Scientist: Our target is a GntR-family transcriptional regulator from Holdemania, possibly just one domain: MFTIDQHSRQPIYEQLKEQIIRYVSLGVLQPQDRMPSVRILARELGINPNTVVKTYQELEDEGILVTEPKKGFFVSDQNVHSILYQRQKEEFRKAVIRCQEIGISEDDAQKIVREVYEGKQG

The starting minibinder is: MEEKITELMALIMQGLESLIGRVPKEGAKKAIKMARSVWKLVNNKENRVEKLRKIIDKFEKFFGNVDEEVREALKKFRELLKEIEEAES

The predicted pose of the binder on its target:
Amino acid sequence: MFTIDQHSRQPIYEQLKEQIIRYVSLGVLQPQDRMPSVRILARELGINPNTVVKTYQELEDEGILVTEPKKGFFVSDQNVHSILYQRQKEEFRKAVIRCQEIGISEDDAQKIVREVYEGKQG
Amino acid sequence: MEEKITELMALIMQGLESLIGRVPKEGAKKAIKMARSVWKLVNNKENRVEKLRKIIDKFEKFFGNVDEEVREALKKFRELLKEIEEAES
């Protein structure tokens, strides 16, 4: 289900977090979907349960997951798409700033955006 | 064995994820539906191998001719599935 590289410099909890965020963004995980229990997911992936706890808690802190006492973790019902949309806009803003710092002109940046949207629209 | 099943699920999810961004809207809906089916197997271990085979068959039916990247992914799915099935016999 998830791809875990135990030899990566990226911590396992970060790898899981990024993949869960991506699945929610794509619609594979939908609002109110129940996440696997900490125990089940840790056993399935062969990792420390505390790593799964950390992943789920950080996603809860960001509003992407919610905890229901004695029932576990669920994909947030409210604002999850808005939260993820704002995250993606901020990442794009950071990328544009980096382009600006190395001298990519506004005209060239706009051209790249137009080319991507024309060639990548499905 | 269980590790190989988990690996196959991850490979299929990666292939479906890649397709969602590359195919027309109707194809993306099918890819999402298949991805949700794989996701449900995390909590339901009954007949996972047979269910994964059916998902791979649908993947090939709907997306087998998209491009060479998809055909290479299908080869990997089929190879790993074969290993899993041989271990079960």

How does it sit?

Colleague: All structures and outcomes here are computed, not measured. Binder helix 1 runs along target M1, T3, R22, Y23 and L26. Helix 2 covers target V28, L29 and P36, among others, while the following loop and helix 3 reach target E44. Each design is compared with the best design so far, and only improvements are carried forward.

Scientist: Binder N43, in helix 2, grazes target P36 and I40. Would N43F hurt the predicted grip?

Colleague: No, it should improve it. The ring packs against target R34, M35 and P36, probably covering surface that the small amide leaves exposed. Binder T6 loses its backbone hydrogen bond to target M1, but N43F is kept.

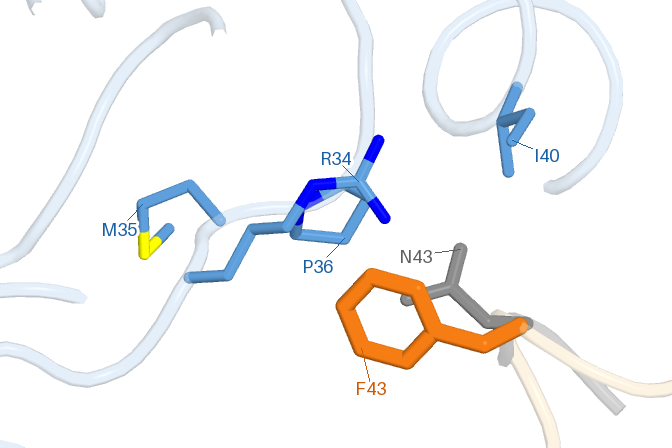
N43F beside target R34, M35, P36 and I40, with the old side chain gray, the new orange and target residues blue. Only one of the repeated predictions is pictured each time, with dashes for its possible hydrogen bonds; a bond that most other predictions lack is treated as absent in the text.

Scientist: Binder A10, in helix 1, rests on target M1. Is A10Q predicted to bind tighter, looser or the same?

Colleague: About the same. Glutamine adds a hydrogen bond to target F2's backbone, but contacts elsewhere shift, perhaps offsetting it.

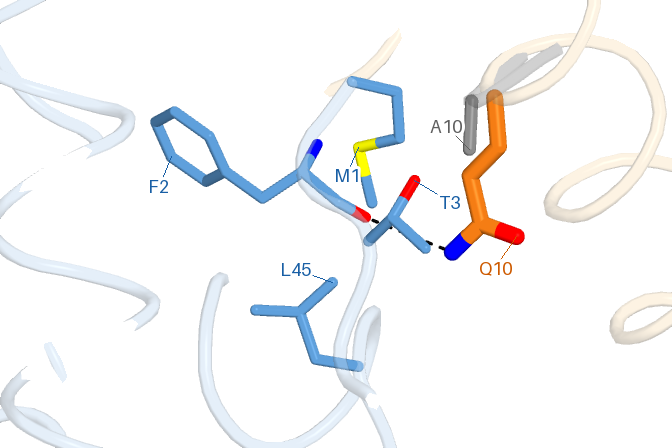
A10Q near target M1, F2 and T3.

Scientist: Binder Q14 hydrogen-bonds to target T3, V42 packs against target M1 and P36, and F59 has no steady contact. How would you classify Q14P+V42T+F59Y?

Colleague: Predicted binding decreases. The T3 bond goes, and threonine retains only P36. Proline may also distort helix 1, though no substitution can be singled out.

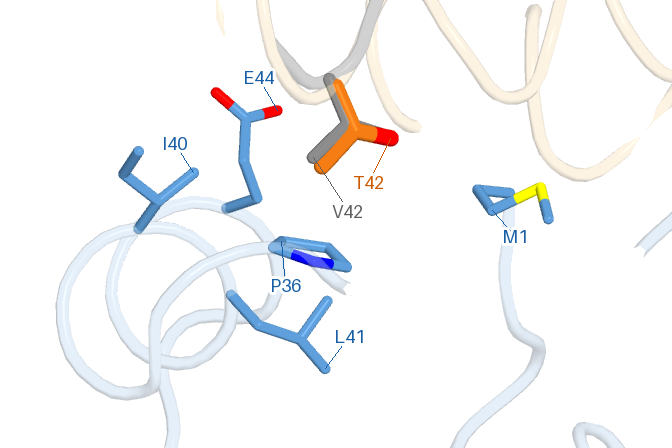
V42T near target M1, P36 and E44.

Scientist: Binder I32, in helix 2, brushes target L26, G27 and V28. Would I32N hurt?

Colleague: Yes, it is expected to weaken binding. Asparagine hydrogen-bonds to the backbone of target L26 and G27, so the contacts don't explain the loss.

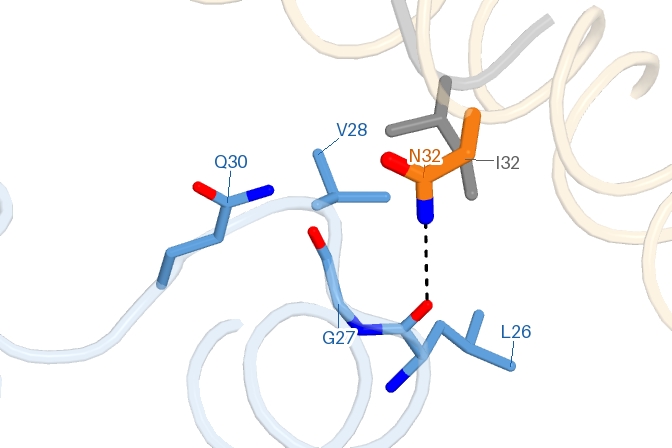
I32N near target L26, G27 and V28.

Scientist: Binder W39, in helix 2, now lies against target M1 and L29. Your verdict on W39F?

Colleague: About the same predicted binding. Phenylalanine keeps both and reaches target P36, suggesting a smaller aromatic ring suffices.

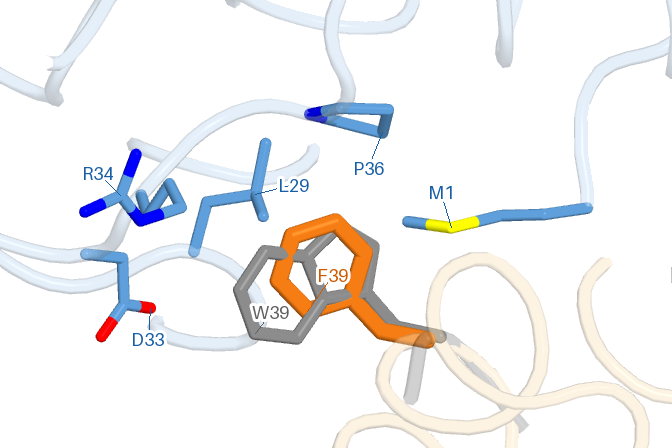
W39F near target M1, L29 and P36.

Scientist: Binder A10 touches target M1, and I20 touches target L26. Binder R36 packs on target V28 and Q30, bonds to V28's backbone and salt-bridges D33. What does A10V+I20F+R36K do?

Colleague: Predicted binding falls sharply. Valine and phenylalanine retain their partners. Lysine touches V28 and hydrogen-bonds to Q30, but loses the backbone bond and salt bridge. Arginine's branched tip may be needed for both, though the other substitutions could contribute.

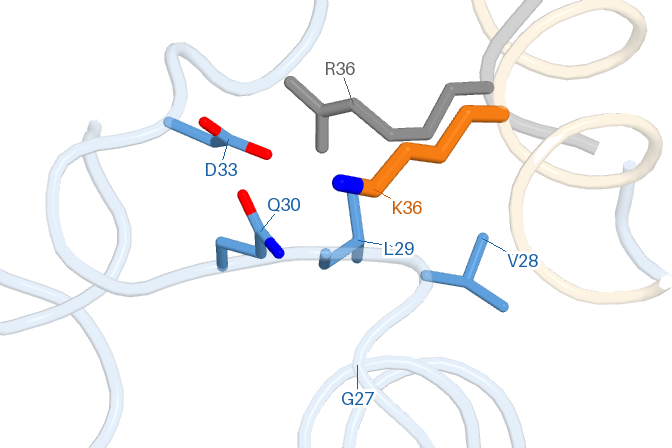
R36K near target V28, Q30 and D33.

Scientist: Binder M9 skims target M1 and E44, M13 packs against target M1 and Y23, and R48 pairs with target E44. Would M9P+M13A+R48H hurt?

Colleague: Yes, the prediction is far worse, with no reliable placement of the binder. Proline inside a helix, lost hydrophobic bulk and lost charge are all plausible causes.

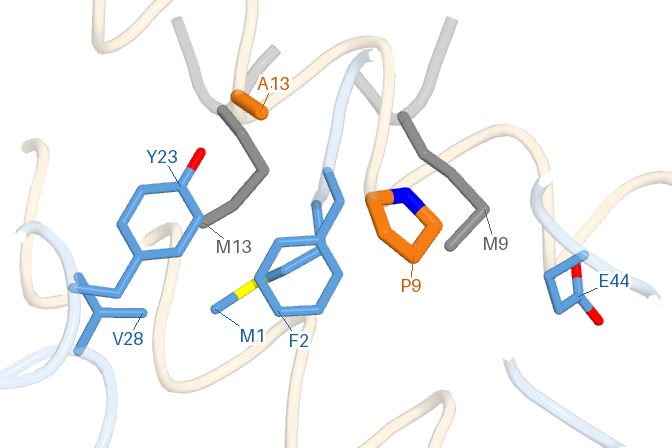
M9P and M13A near target M1, Y23 and E44.

Scientist: Binder K58, in helix 3, has no lasting target contact. Tighter or looser with K58E?

Colleague: Predicted binding is about the same. Glutamate finds no partner either, which probably makes the charge reversal harmless.

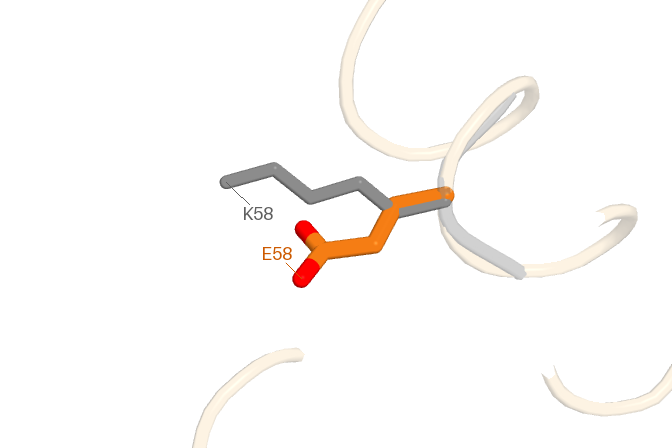
K58E, with no target residue close enough to draw.

Scientist: Next is A10Y+I32A+R48F, replacing the binder residues that rest on target M1, brush L26 through V28, and pair with E44. Which way does it go?

Colleague: Predicted binding decreases. Tyrosine keeps M1 and hydrogen-bonds to target T3, while binder Q14 loses that bond. Alanine makes little contact. Both R48's salt bridge and binder T6's hydrogen bonds to E44 disappear, a plausible but unisolated cause.

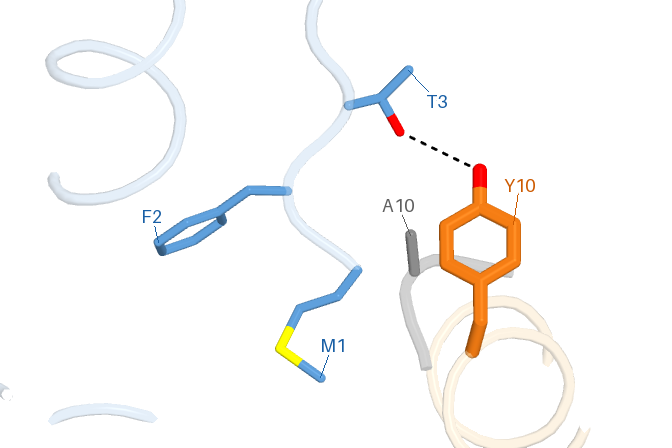
A10Y near target M1, F2 and T3.

Scientist: Binder A35, in helix 2, touches target V28. Would A35M hurt?

Colleague: No, binding should hold steady. Methionine also reaches target Y23, so there seems to be room, but little reward for filling it.

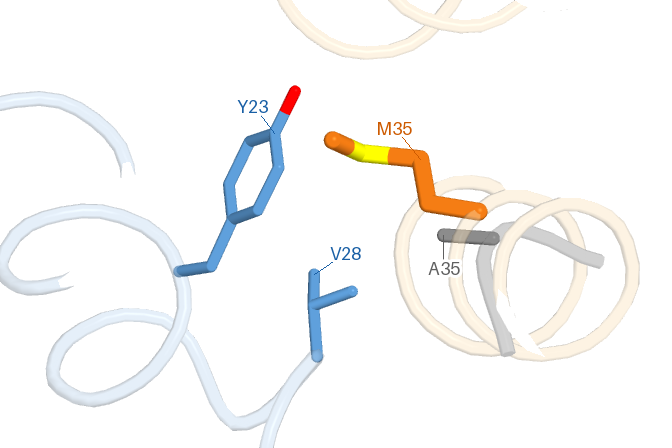
A35M beside target Y23 and V28.

Scientist: Binder V42, in helix 2, sits against target M1 and P36. Your verdict on V42M?

Colleague: Much the same predicted affinity. Methionine retains both and extends to target E44. Valine apparently supplies enough hydrophobic contact already.

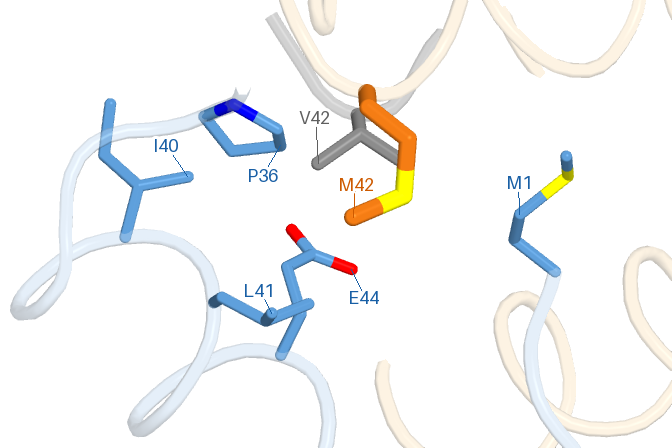
V42M near target M1, P36 and E44.

Scientist: Binder T6 packs against and hydrogen-bonds to target E44, A10 rests on target M1, and loop residue K45 now hardly touches E44. How would you classify T6V+A10Q+K45R?

Colleague: Predicted binding increases, and all three are kept. Valine packs against M1 and E44, and glutamine bonds to target F2's backbone. Arginine salt-bridges E44 and leans on target R43 despite their like charges. A10Q alone changed little, so the gain probably involves valine's packing, arginine's pairing or the combination.

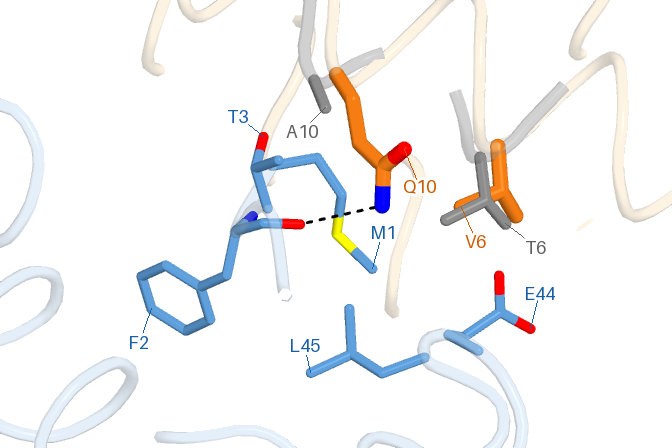
T6V and A10Q near target M1, F2 and E44.

Scientist: Binder I20 touches target L26, F43 covers target R34 through P36, and R45 contacts target R43 and E44. Would I20L+F43N+R45M hurt?

Colleague: Yes, modelled binding weakens. Leucine keeps L26, but asparagine holds only P36, and methionine cannot form the salt bridge. This fits the earlier benefit of phenylalanine, without separating the losses.

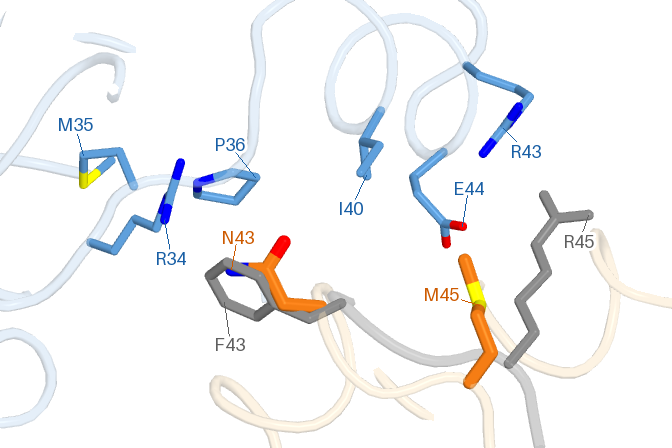
F43N and R45M near target R34, M35, P36, R43 and E44.

Scientist: Binder R48, in helix 3, salt-bridges target E44. Tighter or looser with R48N?

Colleague: Looser, by prediction. Short, neutral asparagine makes no steady contact, and binder R45 stops packing on target R43. R45 alone apparently cannot make up for the lost charge.

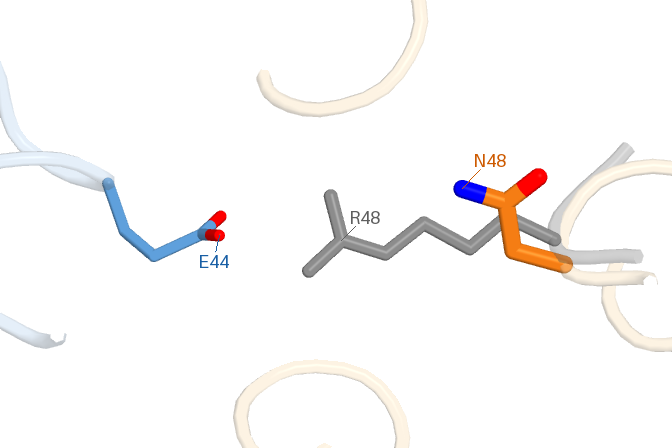
R48N near target E44.

Scientist: Binder E17, in helix 1, salt-bridges target R22, hydrogen-bonds to Y23 and packs against Y23 and L26. What is the effect of E17R?

Colleague: Predicted binding decreases. Arginine packs against target R22 and L26, but loses Y23 and puts positive charge beside R22, probably turning attraction into repulsion.

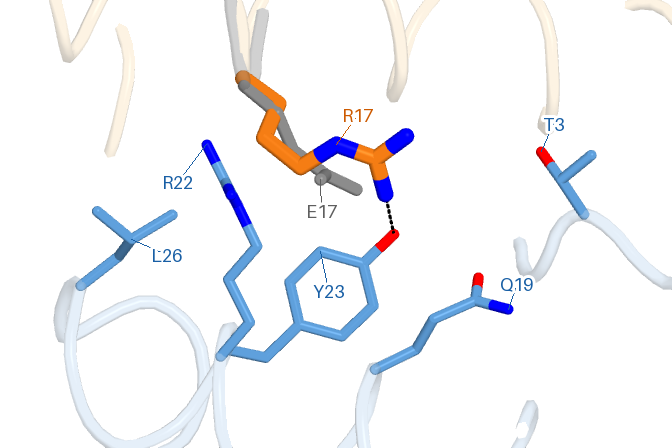
E17R near target R22, Y23 and L26.

Scientist: Binder R36, in helix 2, engages target V28, Q30 and D33. Would R36H hurt?

Colleague: Yes, binding should weaken. Histidine only grazes V28 and D33. Shorter and mostly neutral, it seems unable to sustain the backbone bond and salt bridge.

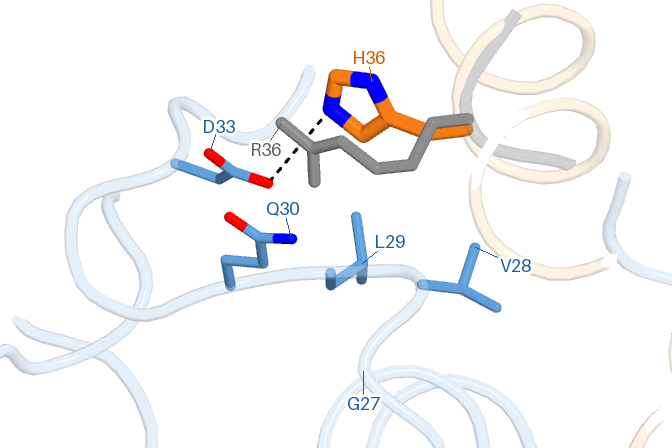
R36H near target V28, Q30 and D33.

Scientist: Back to binder A35, against target V28. Your verdict on A35D?

Colleague: Looser predicted binding. Aspartate keeps V28 and hydrogen-bonds to target Y23. Since methionine fits here, the likely cost is burying charge on a hydrophobic patch.

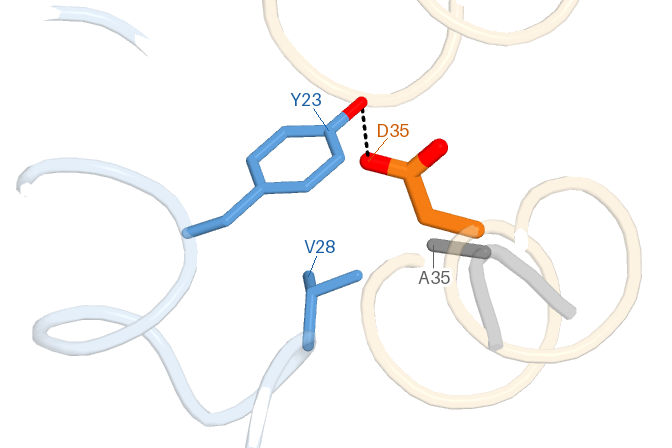
A35D beside target Y23 and V28.

Scientist: And I32E, where the binder's isoleucine lightly touches target L26 through V28?

Colleague: Predicted binding is essentially unchanged. Glutamate packs against target G27 and hydrogen-bonds to Q30, while binder E17 loses its bond to target Y23. Polarity alone therefore seems not to explain asparagine's result.

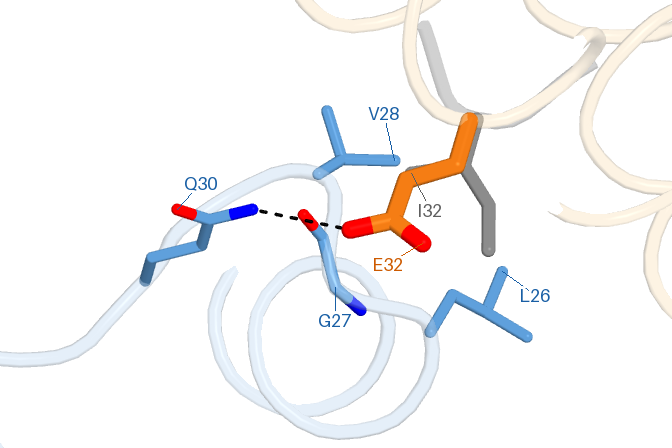
I32E near target G27, V28 and Q30.

Scientist: Binder Q10 contacts target M1 and F2, R36 holds target V28, Q30 and D33, and F43 covers target R34 through P36. Would Q10N+R36Q+F43L hurt?

Colleague: Yes, predicted binding drops a long way. Asparagine keeps F2 but loses M1. Glutamine touches V28 and bonds to target G27's backbone, without the salt bridge, and leucine retains only P36. These smaller side chains may all cost something.

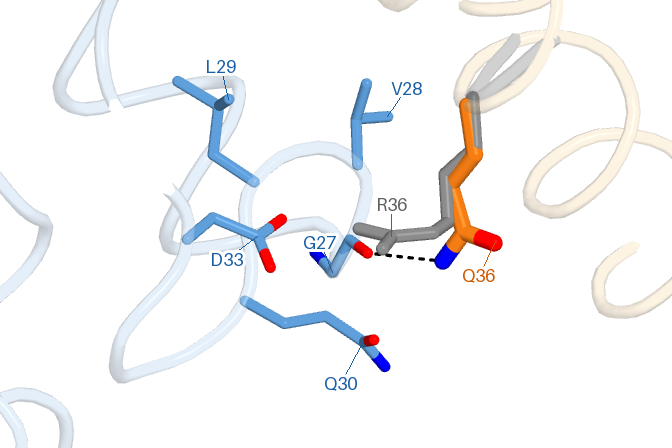
R36Q near target G27, V28, Q30 and D33.

Scientist: Which design comes out best overall?

Colleague: T6V+A10Q+N43F+K45R, predicted to bind far better than the start, with a confidently modelled interface: MEEKIVELMQLIMQGLESLIGRVPKEGAKKAIKMARSVWKLVFNRENRVEKLRKIIDKFEKFFGNVDEEVREALKKFRELLKEIEEAES

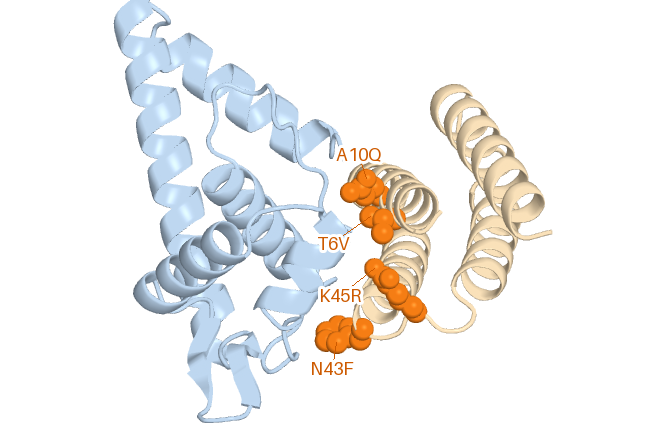
The final complex, with the target pale blue, the binder pale orange and side chains differing from the start as orange spheres.

Scientist: So what does this target want from a binder?

Colleague: The predictions favor a hydrophobic center with matched charges around it. Binder V6, M9, M13 and V42 surround target M1, and I20 meets target L26. An aromatic residue at binder 39 covers target L29, while phenylalanine at 43 covers target R34 through P36. Binder Q10 and Q14 hydrogen-bond to target F2 and T3, though their individual value is unproven.

For charge, they favor binder E17 opposite target R22, R36 against target D33 and V28's backbone, and R48 on target E44, joined by R45, whose evidence comes only from combinations.

They disfavor positive charge at binder 17, aspartate at 35, asparagine at 32, replacing R36 or R48, and possibly proline in helix 1. Extra bulk at 35 or 42 brings no predicted gain, and a new hydrogen bond does not by itself mean a better design.